# Designing a minibinder against an AbiEii/AbiGii family toxin

The target is a nucleotidyl transferase AbiEii/AbiGii toxin family protein from Gammaproteobacteria, and the binder is a 78-residue minibinder.

Target sequence: MDKDSPYYKQVSLLIRMLPVVATETVFALKGGTAINLFVRDFPRLSVDIDLAYLPLEPRDEALINVRAALQRITDRINTQPDIRAAFQDNKADELRIVVSSPVATIKIEVSPVARGTLHSAEIMPVQESVEDEFGYAEIQVVSLPDLYGGKLCAAMDRQHPRDLFDVRMLLGSEGISREILVGFLTYTLSHPRPINEVMSPNWQPLNEKFQAEFDGMTFEKVECEDWVSGLNG

Starting binder sequence: MRFEFVGGVYRLVLIRNDADDDDDDDDDDNPTFILVDAPPNTPDVQIVQRMYEEYKDDPEKLEEALLEYFARILSRLL

AbiEii proteins are known as the toxin half of a bacterial toxin–antitoxin system. The structures here are predictions, and binding was judged in silico from a model's interface score; nothing was measured.

The target site has three parts. One is a greasy helical surface that includes Leu152, Met156, Ile176, Leu181, Phe184 and Leu185. Next to it runs a loop from Val113 to Ser120, and beyond that lies a second loop around Pro194. Three target arginines, Arg59, Arg115 and Arg178, add positive charge.

The starting binder meets the greasy surface mainly with its second helix, through Leu67, Phe70, Leu74 and Leu77. Its third strand lies along the 113–120 loop, where Leu35 and Asp37 make backbone hydrogen bonds to the target's Arg115 and Val113. Asp37 also forms salt bridges with Arg59 and Arg115, and the binder's Glu63 forms one with Arg178.

Each candidate below carried its mutations on the parent sequence, meaning the best design up to that point.

## Valine in place of Tyr69, methionine in place of Phe70

Both mutations sat on the binder's second helix. The candidate was less likely to bind than the parent sequence, by the model, so neither was kept. Tyr69 had only grazed the target's Asn196, and Val69 touched nothing steadily. Met70 reached the same target residues as Phe70 had: Phe184, Leu185 and Thr188. Nearby, though, Ala71 lost Leu181 and Ile73 lost Phe184. Methionine lacks phenylalanine's flat ring, which may matter here, but the pair was tested together.

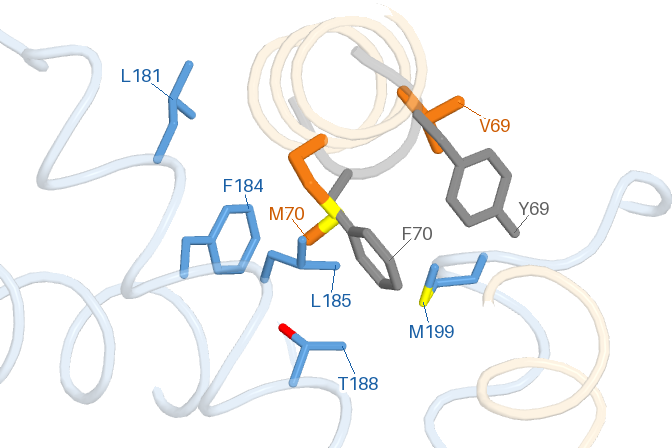
Methionine in place of Phe70 and valine in place of Tyr69, new side chains in orange and old in gray, near the target's Leu181, Phe184, Leu185 and Thr188 in blue. The close-ups each come from a single predicted structure, whose polar contacts are dashed; some don't hold up in repeat predictions, and the text doesn't count them.

## Leucine in place of Val36, alanine in place of Leu66, tryptophan in place of Phe70, phenylalanine in place of Leu74

One mutation fell on the third strand and three on the second helix. Computed binding went down sharply, and the parent sequence stood. In the parent, Val36 sat against the target's Ala114 and Ser190, Phe70 against Phe184, Leu185 and Thr188, and Leu74 against Leu152, Ile176 and Phe184. The model could not place this candidate reliably, so its new contacts can't be read. Three side chains grew and one shrank, which may have been too much for a close-fitting surface to absorb.

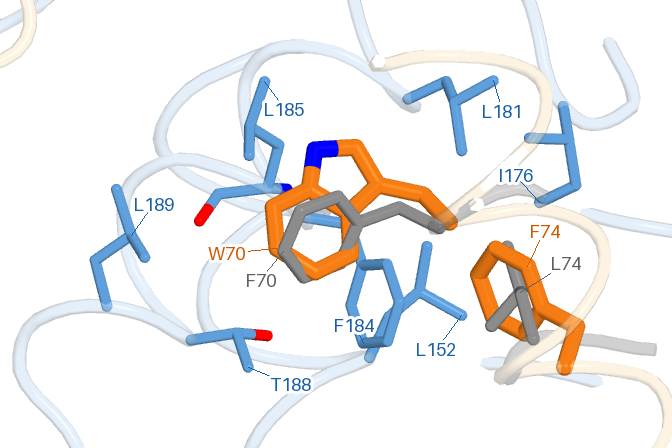
Tryptophan in place of Phe70 and phenylalanine in place of Leu74, near the target's Leu152, Ile176, Phe184 and Leu185.

## Methionine in place of Phe70, histidine in place of Ile73

Both positions are on the second helix. The model predicted a loss, and the parent sequence was unchanged. Met70 again kept all of Phe70's target contacts. His73 even added Met156 and Ile195 to the Phe184 and Asn196 that Ile73 had touched. Elsewhere, Asp37 lost its backbone hydrogen bond with the target's Val113, and Ala71 lost Leu181. More contacts did not mean a better prediction, perhaps because histidine is more polar than its greasy neighbors.

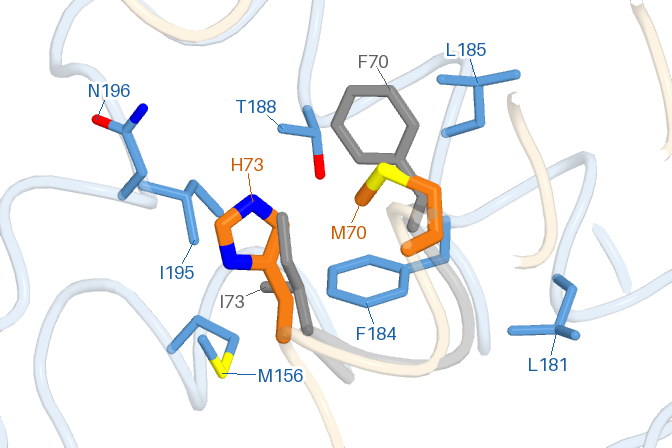
Methionine in place of Phe70 and histidine in place of Ile73, near the target's Met156, Phe184, Leu185 and Asn196.

## Threonine in place of Phe33, phenylalanine in place of Leu77

The first mutation was on the third strand, the second near the end of the second helix. Computed binding went up, and both joined the parent sequence. Phe33 had only brushed the target's Leu56, Gly116 and Thr117. Thr33 touched Leu118, and its backbone hydrogen-bonded with Thr117. Leu77 had rested on Met156 alone, while Phe77 also reached Ala155, Gln159 and Leu164. The larger ring probably covers more of this nonpolar patch, though the two mutations' shares can't be separated.

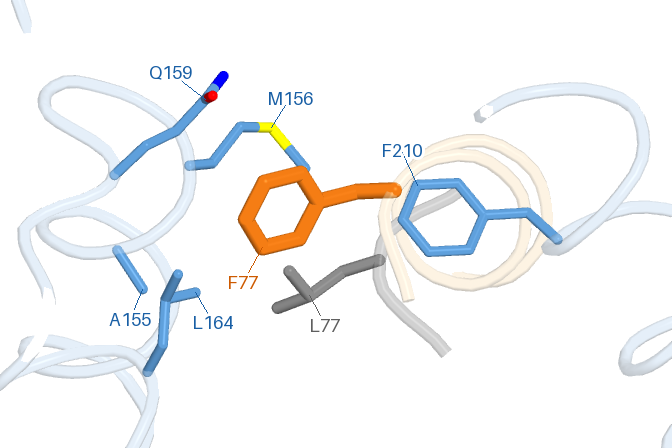
Phenylalanine in place of Leu77, near the target's Ala155, Met156, Gln159 and Leu164.

## Aspartate in place of Tyr10, aspartate in place of Leu35

These mutations put negative charges on the second and third strands. The result was a predicted loss, so Tyr10 and Leu35 stayed. Position 10 had no steady target contact before or after. Leu35 had lain against the target's Leu56 and Arg115; Asp35 kept only the backbone hydrogen bond with Arg115, and the binder shifted in its pose. An acid near an arginine can help, but here it probably gave up too much greasy contact.

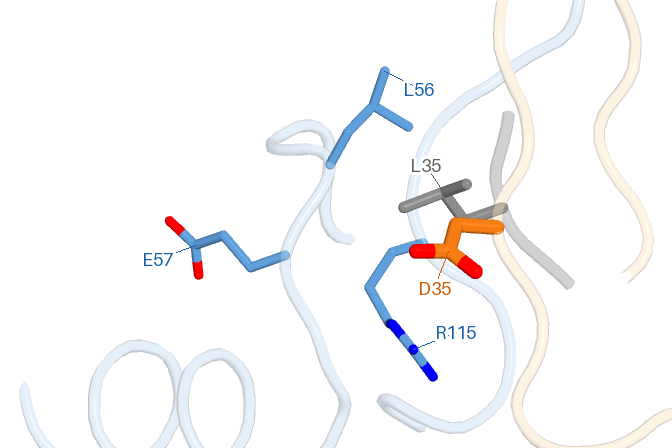
Aspartate in place of Leu35, near the target's Leu56, Glu57 and Arg115.

## Alanine in place of Asp22, valine in place of Ile34, asparagine in place of Pro39, histidine in place of Asp44

Two of these were in loops, one on the third strand and one on the first helix. By the model, this candidate was more likely to bind, and all four mutations were carried forward. Position 22 touched nothing in either version, and Asn39 lost Pro39's faint contact with the target's Leu189. Val34 gave up Gly116 and Tyr187, kept Thr117 and Thr186, and gained Leu118. His44 settled against Thr188, which Asp44 had only grazed. Histidine's larger side chain may account for that contact, but the overall gain belongs to the group.

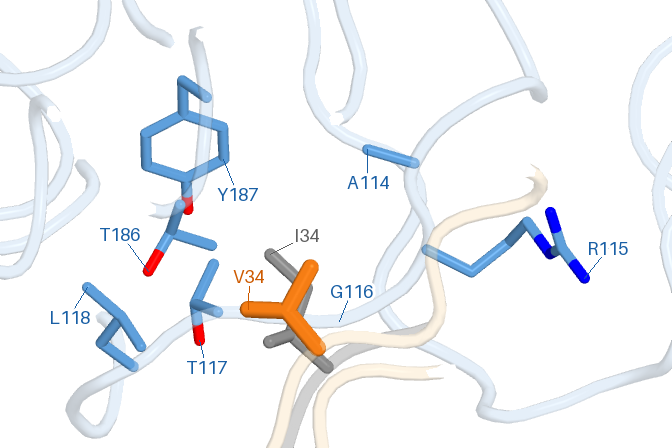
Valine in place of Ile34, near the target's Gly116, Thr117, Leu118, Thr186 and Tyr187.

## Lysine in place of Arg16, phenylalanine in place of His44

One mutation was in a loop and the other on the first helix. Predicted binding was about level with the parent sequence, which therefore kept Arg16 and His44. Arg16 had brushed the target's Leu118 and Ser120, and Lys16 touched neither steadily. Phe44 held on to Thr188 and added Ile195 and Glu197. Those extra contacts brought no computed benefit, and the contacts don't show why.

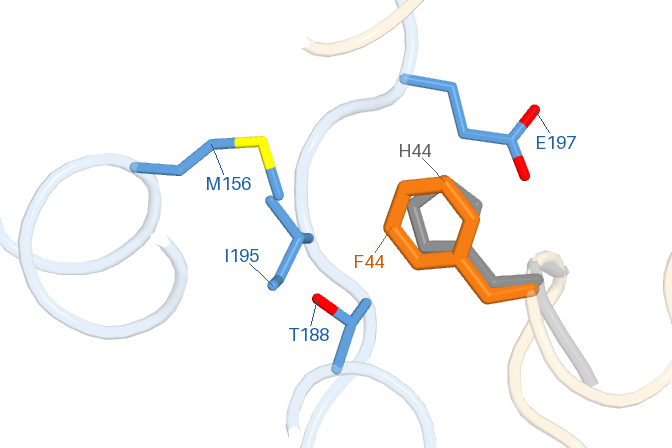
Phenylalanine in place of His44, near the target's Thr188, Ile195 and Glu197.

## Isoleucine in place of Leu12, isoleucine in place of Val36

These mutations lay on the second and third strands. The model predicted a gain, and both isoleucines entered the parent sequence. Leu12 had touched the target's Thr186; Ile12 touched Leu118 as well. Ile36 kept Val36's contacts with Leu189 and Ser190 and added Thr186. Leu14 also picked up His119, although Glu64 lost a salt bridge with Arg178. Isoleucine is slightly larger than valine, which plausibly helped position 36 fill its space.

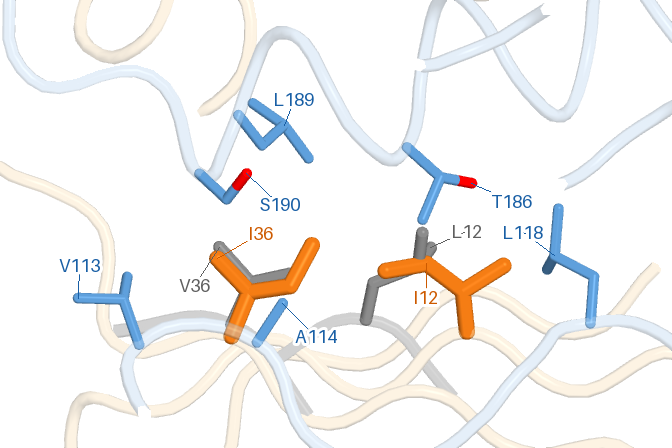
Isoleucine in place of Val36 and isoleucine in place of Leu12, near the target's Leu118, Thr186, Leu189 and Ser190.

## Proline in place of Val48, tyrosine in place of Phe70

The mutations fell on the first and second helices. Computed binding dropped a long way, and the parent sequence kept Val48 and Phe70. Val48 had rested on the target's Leu189, and Pro48 had no steady contact. Tyr70 kept Phe184 and Leu185 but lost Thr188. The pose moved, and His44, Ile73 and Leu78 each lost a target contact. Proline tends to disrupt helices, a likely contributor, but the tyrosine's share is unknown.

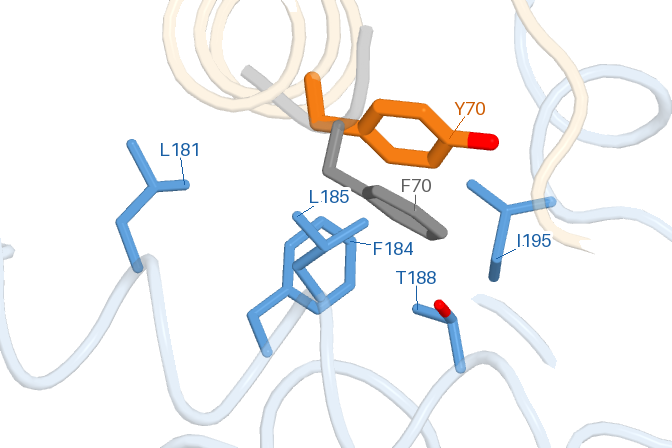
Tyrosine in place of Phe70, near the target's Leu181, Phe184, Leu185 and Thr188.

## Threonine in place of Ile36, histidine in place of Leu66

One mutation was on the third strand, the other on the second helix. This candidate was less likely to bind, by the model, and was set aside. Thr36's side chain hydrogen-bonded to the backbone of the target's Val113 and also bonded to Ser190, but contact with Thr186 and Leu189 was gone. His66 only skimmed Leu185, where Leu66 had sat firmly. The new polar bonds probably did not repay the lost greasy contact.

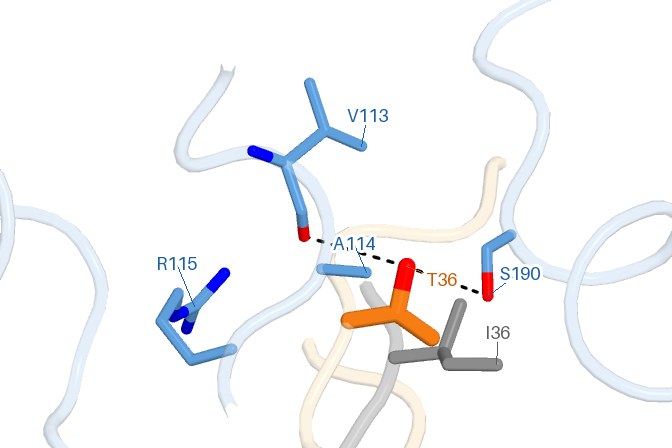
Threonine in place of Ile36, near the target's Val113, Ala114, Arg115 and Ser190.

## Arginine in place of Glu64, alanine in place of Phe70

Both mutations were on the second helix. They brought a predicted loss, and the parent sequence carried on unchanged. Position 64 had no steady target contact with either residue. Ala70 still met Phe184 and Leu185 and gained Leu181, but lost Thr188. Alanine is far smaller than phenylalanine, so it probably fills this greasy spot less well.

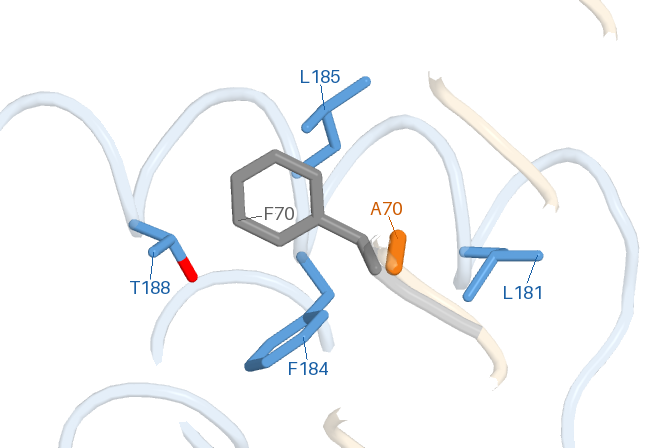
Alanine in place of Phe70, near the target's Leu181, Phe184, Leu185 and Thr188.

## Tyrosine in place of Phe3, isoleucine in place of Leu66

The first mutation was on the first strand, the second on the second helix. Computed binding went down, leaving Phe3 and Leu66 in place. Phe3 had leaned on the target's Leu185 and Leu189, and Tyr3 kept only Leu185. Ile66 held the same Leu185 contact as Leu66. Tyrosine's polar hydroxyl may suit a pair of leucines poorly, but the contacts don't settle which mutation mattered.

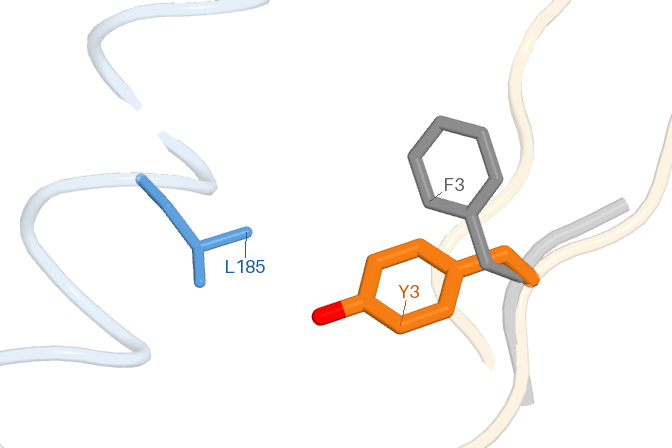
Tyrosine in place of Phe3, near the target's Leu185.

## Tyrosine in place of Phe3, asparagine in place of Ile36

These mutations sat on the first and third strands. The model predicted a large loss, and neither was adopted. This time Tyr3 merely skimmed the target's Leu185. Asn36 touched Val113 and Ser190 but lost Thr186 and Leu189. Tyr10, Leu14 and Ile73 each lost a contact too. Asparagine is polar, probably a poor exchange for isoleucine beside Leu189.

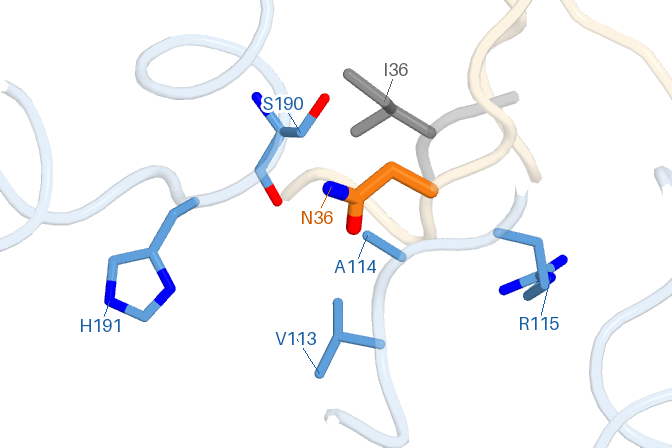
Asparagine in place of Ile36, near the target's Val113, Ala114, Arg115 and Ser190.

## Leucine in place of Ile12, aspartate in place of Phe77

One mutation returned the second strand to its starting residue; the other put a charge near the end of the second helix. The candidate was much less likely to bind, by the model, so Ile12 and Phe77 remained. Leu12 had no steady contact, whereas Ile12 had met the target's Leu118 and Thr186. In the parent, Phe77 lay against Ala155, Met156, Pro201 and Trp203, and Asp77 kept only Met156. A charged side chain is probably costly on so nonpolar a patch.

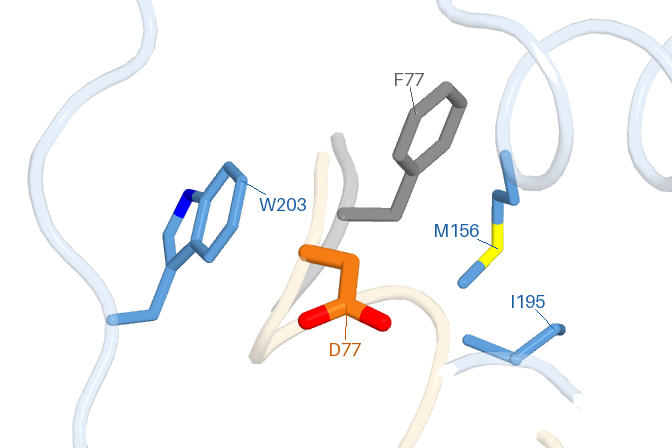
Aspartate in place of Phe77, near the target's Met156, Ile195 and Trp203.

## Leucine in place of Glu63, lysine in place of Leu66

Both positions are on the second helix. Predicted binding fell heavily, and the parent sequence held. Glu63 had formed a salt bridge with the target's Arg178, which Leu63 only grazed. Glu64 picked up a salt bridge to the same arginine, evidently without rescuing the prediction. Lys66 still touched Leu185. Losing an acid opposite an arginine was a plausible cost, as was setting a positive charge beside a leucine.

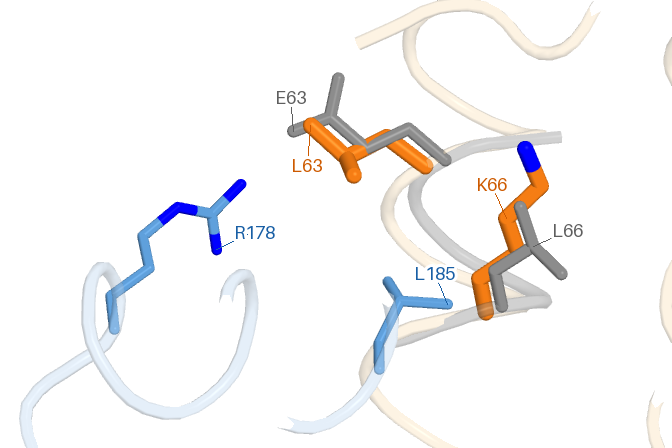
Lysine in place of Leu66 and leucine in place of Glu63, near the target's Arg178 and Leu185.

## Glutamine in place of Asn39, leucine in place of Ala71

The first mutation was in a loop, the second on the second helix. The model scored this as a loss, and Asn39 and Ala71 were retained. Gln39 grazed the target's His191 and Pro192, where Asn39 had grazed only Pro192. Leu71 rested on Leu181, just as Ala71 had. Nothing in these contacts explains the drop.

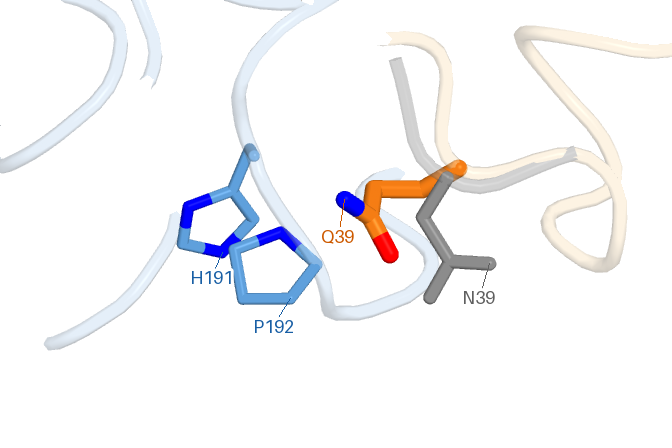
Glutamine in place of Asn39, near the target's His191 and Pro192.

## Isoleucine in place of Leu14, valine in place of Asp37

These mutations were on the second and third strands. Computed binding went down by a large margin, and the parent sequence was left as it was. Ile14 kept the target's Leu118 but lost His119. Asp37 had held a salt bridge with Arg115, contact with Arg59 and a backbone hydrogen bond with Val113; Val37 lost all three and only skimmed Ser190. The pose shifted as well. Valine has no charge to offer the arginines, a likely part of the loss.

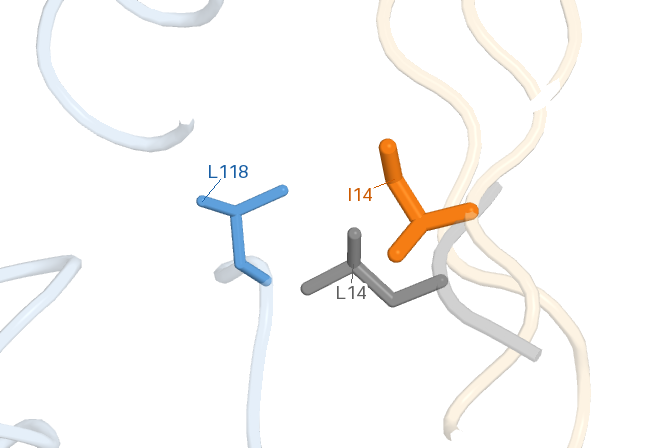
Isoleucine in place of Leu14, near the target's Leu118.

## The final design

The best design overall was the parent sequence that had gained Ile12 and Ile36. It differs from the start at eight positions: Ile12, Ala22, Thr33, Val34, Ile36, Asn39, His44 and Phe77. By the model, it is far more likely to bind than the starting binder.

Final binder sequence: MRFEFVGGVYRIVLIRNDADDADDDDDDDNPTTVLIDANPNTPHVQIVQRMYEEYKDDPEKLEEALLEYFARILSRFL

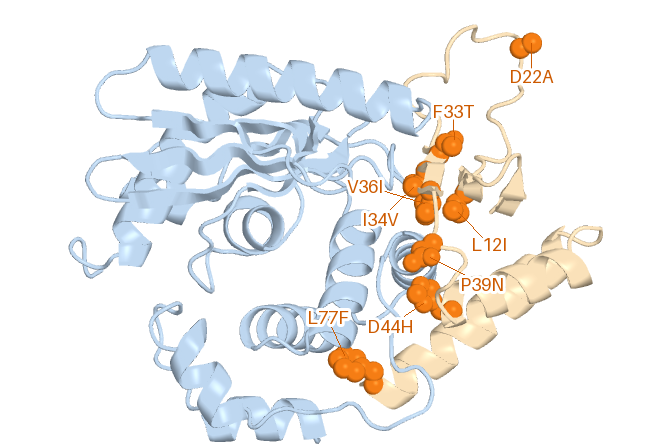
The whole final complex, with the target in pale blue, the binder in pale orange and the side chains that differ from the start as orange spheres.

## What this target wants from a binder

The predictions favor a greasy second helix against the target's helical surface. At position 70 they favor phenylalanine: methionine, tryptophan, tyrosine and alanine all came out lower, though always alongside another mutation. Position 77 favors a large aromatic over leucine, and aspartate there coincided with a heavy loss. Leucine is the safest choice at 66, since alanine, histidine, isoleucine and lysine all appeared in weaker candidates, but the isoleucine result is hard to explain from contacts.

On the strands, position 36 favors isoleucine, a nonpolar side chain that reaches the target's Thr186 and Leu189. Threonine and asparagine there went with losses, even when threonine made new hydrogen bonds. Isoleucine also looks suitable at 12, leucine at 35 and phenylalanine at 3.

Charge seems to belong in a few places. The predictions favor keeping Asp37 facing Arg59 and Arg115, and Glu63 facing Arg178. They speak against acids at 35 and 77, where the neighboring target surface is largely nonpolar, and against proline within the first helix at 48. Position 44 looks more tolerant, with histidine and phenylalanine predicted about equal.

Extra contacts alone are a weak guide: histidine at 73 and phenylalanine at 44 both gained some without a predicted benefit. Because mutations were tested in groups, each of these preferences is a lead to test one change at a time.